Scientist: The target is a four helix bundle protein from Candidatus Wirthbacteria: MSYPQFEDLKVWQKARELTVATATVLVSCVDDRIRDQLQRDSLTILNNIAKGYERKGSHEFDRFLYIARGYCGEYKSTLYVAEDLRCISVEQRTALYETCTDIAKMLSGLIKHLKEDHAGPAPEVKVVEASAA

The starting design is a 64-residue minibinder: MPEFLSPEELNRLVDQLGDIIADHPGDYYLIVLRRLEEGEATPEQREYARRVQRQFRAAARRAR

Backbone model:
Amino acid sequence: MSYPQFEDLKVWQKARELTVATATVLVSCVDDRIRDQLQRDSLTILNNIAKGYERKGSHEFDRFLYIARGYCGEYKSTLYVAEDLRCISVEQRTALYETCTDIAKMLSGLIKHLKEDHAGPAPEVKVVEASAA
Amino acid sequence: MPEFLSPEELNRLVDQLGDIIADHPGDYYLIVLRRLEEGEATPEQREYARRVQRQFRAAARRAR
């Protein structure tokens, strides 16, 4: 039986596809800030999945997956601005948005099962933003 | 016959058949498989992995 690696995760593979598609689609975008933000967001999604997988304990992995899901939201929000500035077409925005949505759904499903692994008293509801800039 | 699907077999079946486990994504199966390889899976996680294997193998037989 082969030992599972993060490369075997479908959600990681899909995030890798998003990263490559982002770089490819935005090669012609003259707006450095929008291009750079989308590229950073897609890499951040990808790398939080990989980092979370490499951490010991199921309690750590879901935290990184939550961070990745947040960046899916940022990525999708930024796509509308890229379309408004004509860095991408409506067809390109739609395709990238759909791919990112699929990733977010996969992250949510995985988070659900990881939380069930350590089910117990309800966790505290207080939310601390991890990426306050 | 191996007791559990390998990562390669799972991914091939998901590509061919879609992820047929509505309540448990195939990526969660891989996390459980890693726990099994490390000797850290619970009995419930072991049974989950066997159920996933049976579901994919049954679906593969029906698709033929």
């Amino acid at each position: 039986m082969s030992y599972p690696q993060f490369e075997d995760l479908k959600v990681w593979q899909k995030a890798r596809e998003l990263t490559v598609a982002t770089a490819t689609v935005l090669v012609s975008c003259v707006d450095d800030r929008i291009r750079d933000q989308l590229q950073r967001d897609s890499l951040t999604i990808l790398n939080n999945i990989a980092k979370g997988y490499e951490r010991k304990g199921s309690h750590e992995f879901d935290r990184f997956l939550y961070i990745a899901r947040g960046y899916c939201g940022e990525y999708k929000s930024t796509l509308y601005v890229a379309e408004d500035l004509r860095c991408i077409s409506v067809e390109q925005r739609t395709a990238l948005y759909e791919t990112c949505t699929d990733i977010a759904k996969m992250l949510s499903g995985l988070i659900k099962h990881l939380k069930e692994d350590h089910a117990g008293p309800a966790p505290e509801v207080k939310v601390v933003e991890a990426s306050a800039a | 016959m191996p007791e559990f699907l390998s990562p390669e077999e799972l991914n091939r079946l998901v590509d061919q058949l879609g992820d047929i486990i509505a309540d448990h994504p195939g990526d969660y199966y891989l996390i459980v498989l890693r726990r099994l390889e490390e000797g850290e899976a619970t009995p419930e996680q072991r049974e989950y992995a066997r159920r996933v294997q049976r579901q994919f193998r049954a679906a593969a037989r029906r698709a033929r």

How does it sit?

Colleague: Every structure and binding effect here is computed, not measured. The binder's second helix makes most of the contacts, reaching from target Tyr3 and Pro4 to a hydrophobic patch of Phe61, Leu110 and Leu114. Its first helix lies against target Asp8 and Lys10.

Scientist: Binder Glu37 rests against target Tyr3. If you tried E37L, what would you anticipate for binding?

Colleague: A large predicted decline. No reliable pose emerges, so contacts cannot explain it.

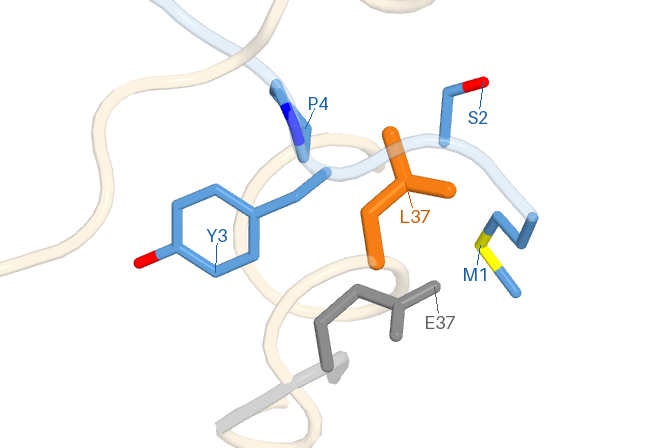
E37L overlaid on the earlier pose near target Tyr3, with the old side chain gray, the new one orange and target residues blue. In every panel, a dashed line is a polar contact in that particular model; a bond that most other predictions lack is treated as absent in the text.

Scientist: Binder Tyr28 touches target Leu110, His113 and Leu114 and hydrogen-bonds to Asp117; binder Glu37 and Glu38 meet target Tyr3. Do Y28L, E37T and E38Y together improve complementarity?

Colleague: No, predicted binding worsens. Leu28 reaches target Pro123 but loses Leu110 and Asp117. Thr37 keeps target Tyr3, while Tyr38 leaves it for Lys56. Lost hydrogen bonds may matter, though no substitution is isolated.

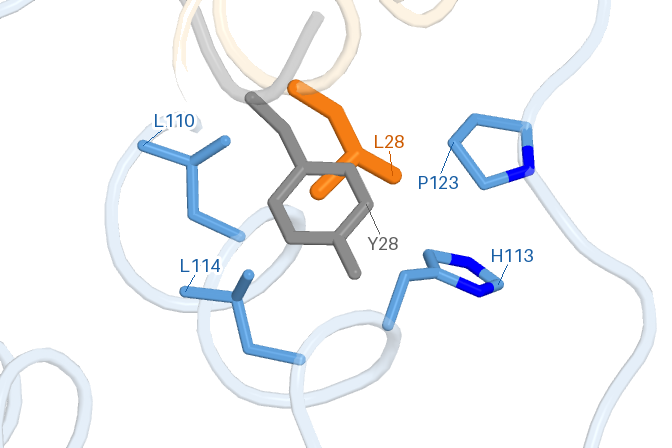
Y28L near target Leu110, His113, Leu114 and Pro123, with the old binder overlaid on the new pose.

Scientist: Binder Phe4 grazes target Met1. What affinity change is expected from F4A with E37P, at the position beside target Tyr3?

Colleague: A large predicted decrease, with no dependable placement. Proline may disrupt the second helix, but its effect cannot be separated from F4A's.

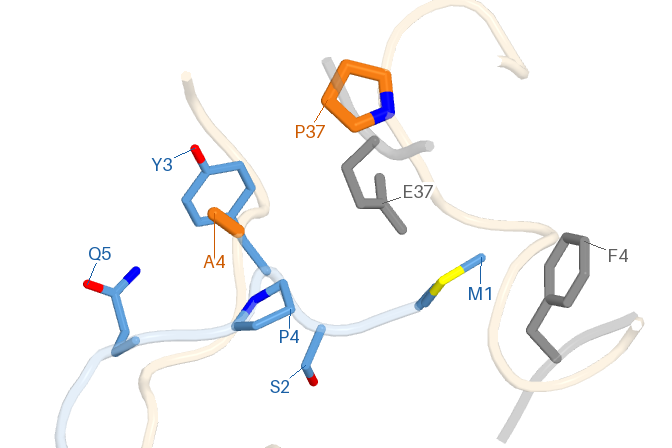
E37P and F4A overlaid on the earlier pose near target Met1 and Tyr3.

Scientist: How would you categorise Y28R, replacing the binder tyrosine beside target Leu110, Leu114 and Asp117?

Colleague: Strongly affinity-reducing in the prediction, and the pose is uncertain. Since leucine also appears in a poorer candidate, this site may prefer a ring that both packs and offers a hydroxyl.

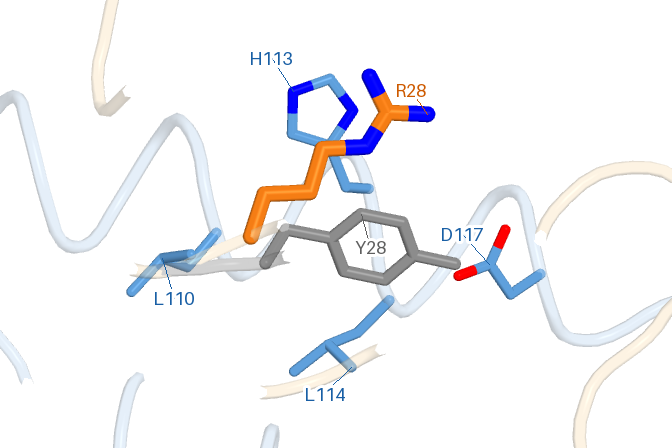
Y28R with target Leu110, His113, Leu114 and Asp117.

Scientist: Binder Asn11 hydrogen-bonds to the target's Asp8 backbone and touches Lys10. What would you anticipate from N11Q?

Colleague: A steep decline in modelled binding. Gln11 finds no lasting contact, and the salt bridge from binder Asp15 to target Lys10 disappears. The extra methylene probably misplaces the amide.

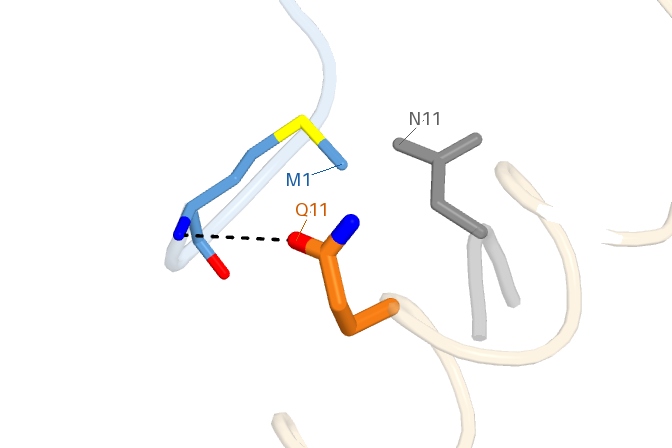
N11Q with target Met1, the old binder overlaid on the new pose.

Scientist: Binder Glu8 brushes target Ser2. Does E8D, with N11S at that backbone-bonding position, improve the fit?

Colleague: No, computed binding worsens. Ser11 only skims target Lys10, perhaps too short for the backbone bond. Binder Asp8 also sits near target Asp8, suggesting repulsion.

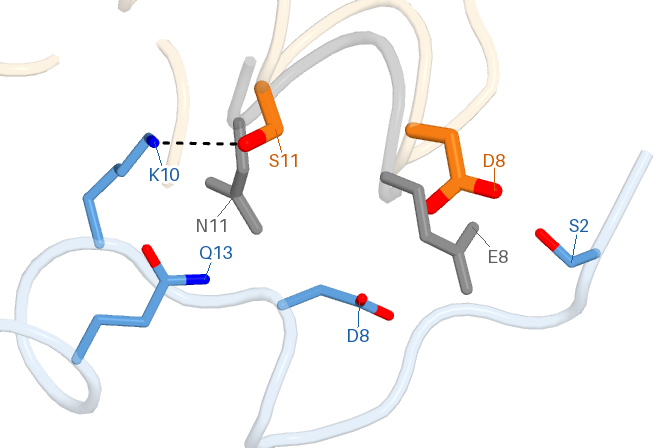
N11S and E8D with target Ser2, Asp8 and Lys10.

Scientist: Binder Arg34 lies against target Tyr3, Pro4 and Tyr53, hydrogen-bonding to Tyr53's backbone. What is the expected affinity change for R34I?

Colleague: A large predicted decrease, without a convincing pose. Isoleucine lacks arginine's reach and side-chain donors, which may be why.

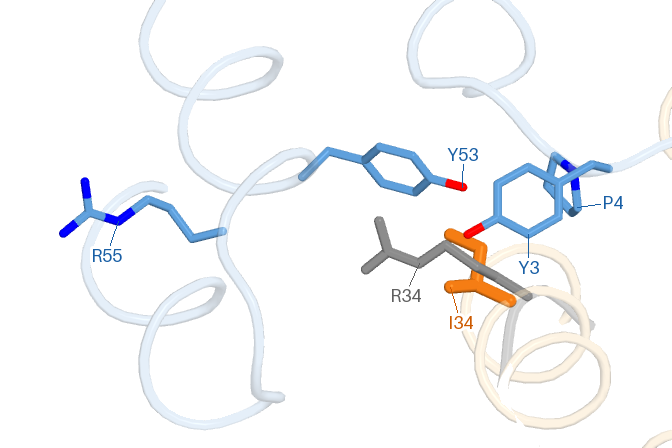
R34I overlaid on the earlier pose near target Tyr3, Pro4 and Tyr53.

Scientist: Binder Asp27 hydrogen-bonds to the backbone of target Lys10 and Val11, and binder Leu30 touches target Asp8 and Leu9. Categorise D27E and L30D, combined with R34E beside target Tyr53.

Colleague: Strongly affinity-reducing, as modelled. The candidate has no trustworthy placement. Crowding acids near target Asp8 and nonpolar side chains could be costly, but blame cannot be divided.

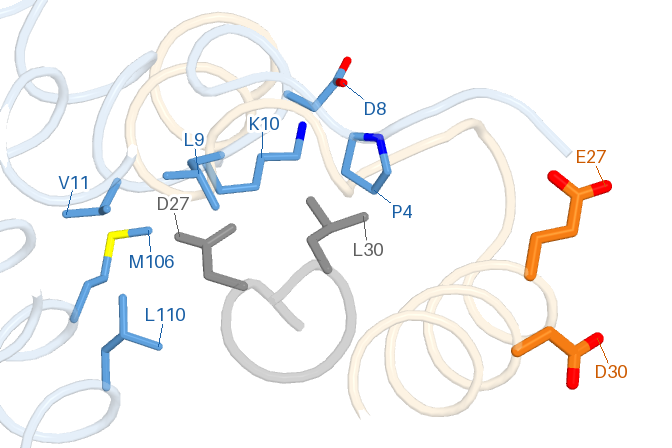
D27E and L30D overlaid on the earlier pose near target Asp8, Leu9, Lys10 and Val11.

Scientist: Binder Glu38 hydrogen-bonds to target Tyr3. If you tried E38K, what would follow?

Colleague: A sharp predicted decline, leaving the pose unresolved. Lysine might lose that bond and repel nearby target Lys56.

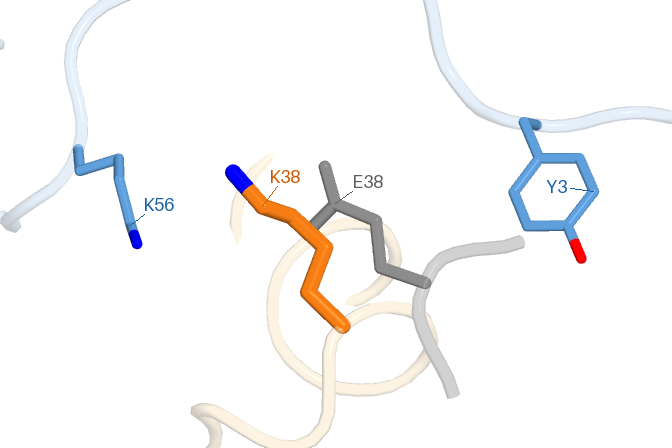
E38K with target Tyr3 and Lys56.

Scientist: Binder Pro25 touches target His113, binder Ile31 meets target Phe61, Leu110 and Leu114, and binder Glu44 has no consistent partner. Do P25T, I31V and E44G improve complementarity?

Colleague: Yes, predicted binding improves greatly, and this candidate replaces the start as the working design. Thr25 just brushes target His113, Val31 keeps only target Phe61, and Gly44 stays unengaged. The pose shifts, bringing binder Ile20 against target Asp102 and Lys105, and binder Asp23 against target Lys10. That reseating may explain the gain, though no single substitution earns the credit.

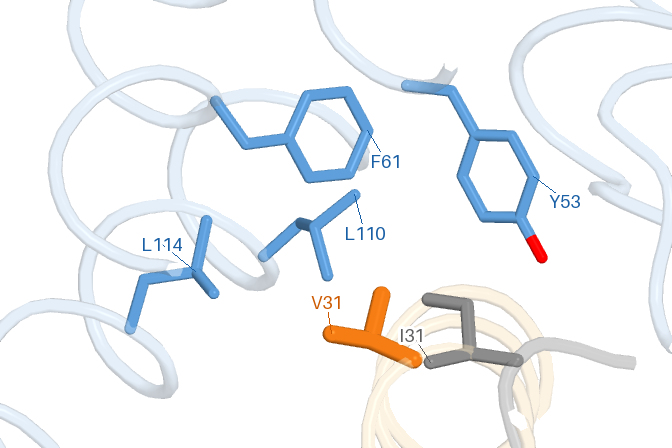
I31V with target Tyr53, Phe61, Leu110 and Leu114.

Scientist: Binder Tyr48, in the third helix, now hydrogen-bonds to target His113. What affinity change is expected for Y48W?

Colleague: A predicted increase, so it joins the working design. Trp48 holds no steady target contact here, although binder Asn11 gains a hydrogen bond to target Gln13. The local contacts don't explain the gain.

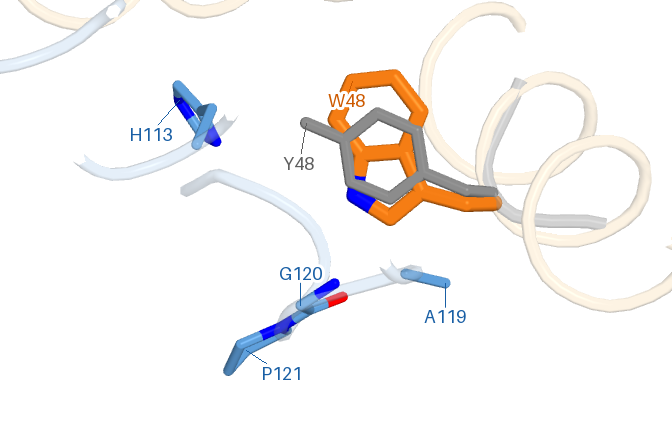
Y48W near target His113 and Pro121, with the old binder overlaid on the new pose.

Scientist: Binder His24 touches target Met106 and Gly109 and hydrogen-bonds to His113; binder Ala59 grazes target Val127. Categorise H24T with A59Y.

Colleague: About affinity-neutral in the prediction, so neither is kept. Thr24 meets target Gly109 and Leu110, while Tyr59 finds no regular partner. The histidine's hydrogen bond seems dispensable.

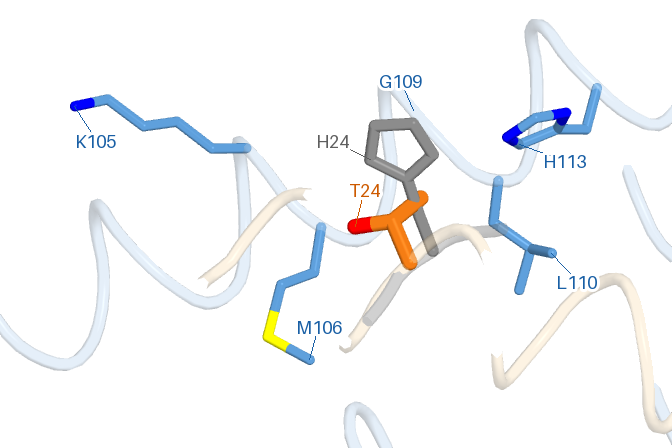
H24T with target Met106, Gly109, Leu110 and His113.

Scientist: Binder Ala22 makes no lasting contact, Asp27 holds the target backbone, and Glu37 touches target Tyr3. What would you anticipate from A22S, D27G and E37Q?

Colleague: A large decline in computed binding. Ser22 remains unengaged, and Gln37 adds a bond to the target's Ser2 backbone, but Gly27 loses the bonds to target Lys10 and Val11. That loss is a plausible cause, though not isolated.

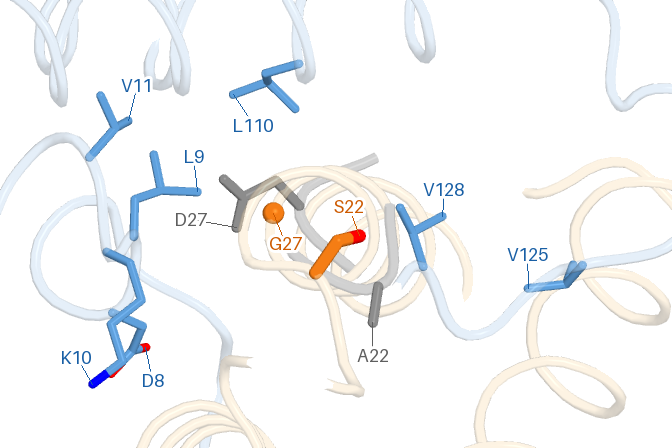
D27G and A22S with target Leu9, Lys10, Val11 and Leu110.

Scientist: Binder Ile21 has no consistent target contact. Does I21E improve complementarity?

Colleague: No, predicted binding is essentially unchanged, and Ile21 stays. Glu21 merely skims target Lys126 and Val128, probably too lightly to matter.

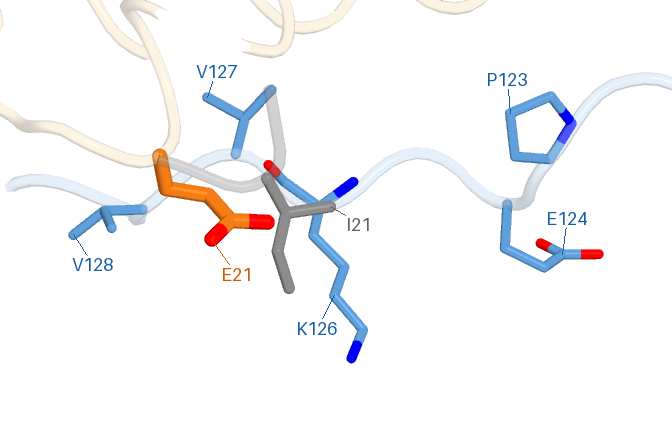
I21E with target Lys126 and Val128.

Scientist: Binder Val31 touches target Phe61, and binder Leu33 touches target Met1 and Pro4. What affinity change is expected for V31A with L33F?

Colleague: A large predicted decrease. Ala31 retains target Phe61 and Phe33 retains target Pro4, but binder Asn11 loses its bonds to target Asp8 and Gln13. Redistributing bulk along the second helix may unseat the first.

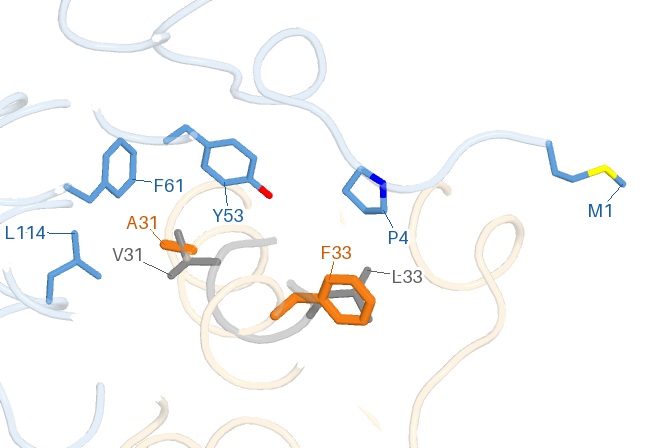
V31A and L33F with target Met1, Pro4 and Phe61.

Scientist: Binder His24 contacts target Met106, Gly109 and His113, while binder Glu38 bonds to target Tyr3. Categorise H24I with E38D.

Colleague: Affinity-enhancing, as modelled, and both enter the working design. Ile24 lies against target Met106 and Gly109 without the His113 bond. Asp38 keeps the bond to target Tyr3 and adds a salt bridge to Lys56. Nonpolar packing, the charge pair or both could be responsible.

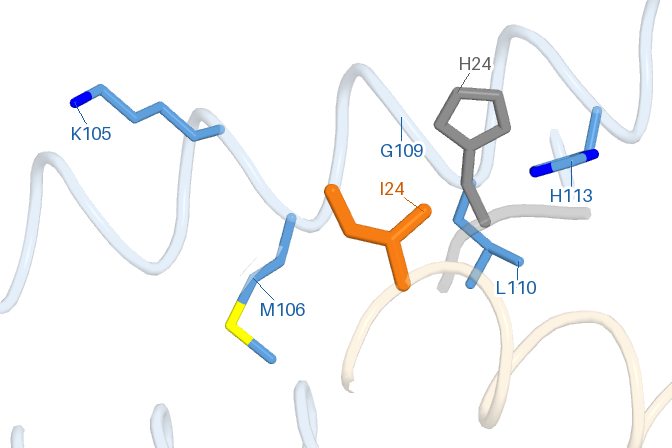
H24I with target Met106, Gly109 and His113.

Scientist: Which design is best overall?

Colleague: The one carrying H24I, P25T, I31V, E38D, E44G and Y48W, predicted to bind far better than the start: MPEFLSPEELNRLVDQLGDIIADITGDYYLVVLRRLEDGEATPGQREWARRVQRQFRAAARRAR

Its interface is confidently modelled, and binder Trp48 now rests against target Pro123 and Val125 and hydrogen-bonds to the Glu124 backbone.

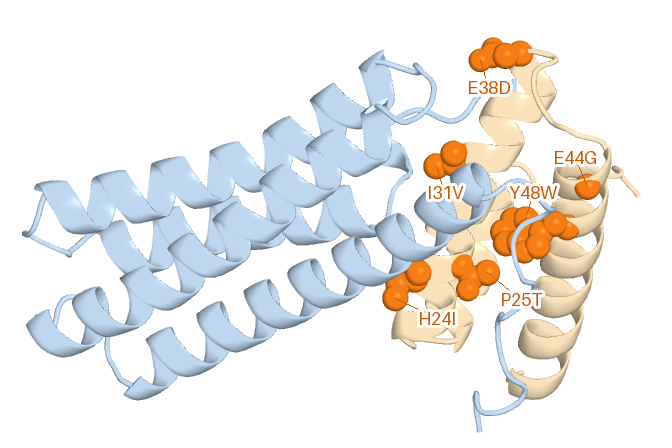
The final complex, with the target pale blue, the binder pale orange and side chains differing from the start as orange spheres.

Scientist: What does this target want from a binder?

Colleague: The predictions favor polar side chains sized to reach the target's backbone: binder Asn11, Asp27 and Arg34. They also favor binder Tyr28 spanning the target's leucines and Asp117, Glu37 beside target Tyr3, and an acid at binder position 38 near target Tyr3 and Lys56. Binder Ile24, Leu30, Val31 and Leu33 supply moderately sized nonpolar surfaces, though none is assessed alone, and Trp48 meets the target's tail.

They disfavor lengthening binder Asn11, arginine at 28, isoleucine at 34, leucine at 37 and lysine at 38. Less certainly, because the substitutions come in groups, they argue against replacing Asp27, crowding acids onto the second helix, putting proline at 37, or pairing Ala31 with Phe33.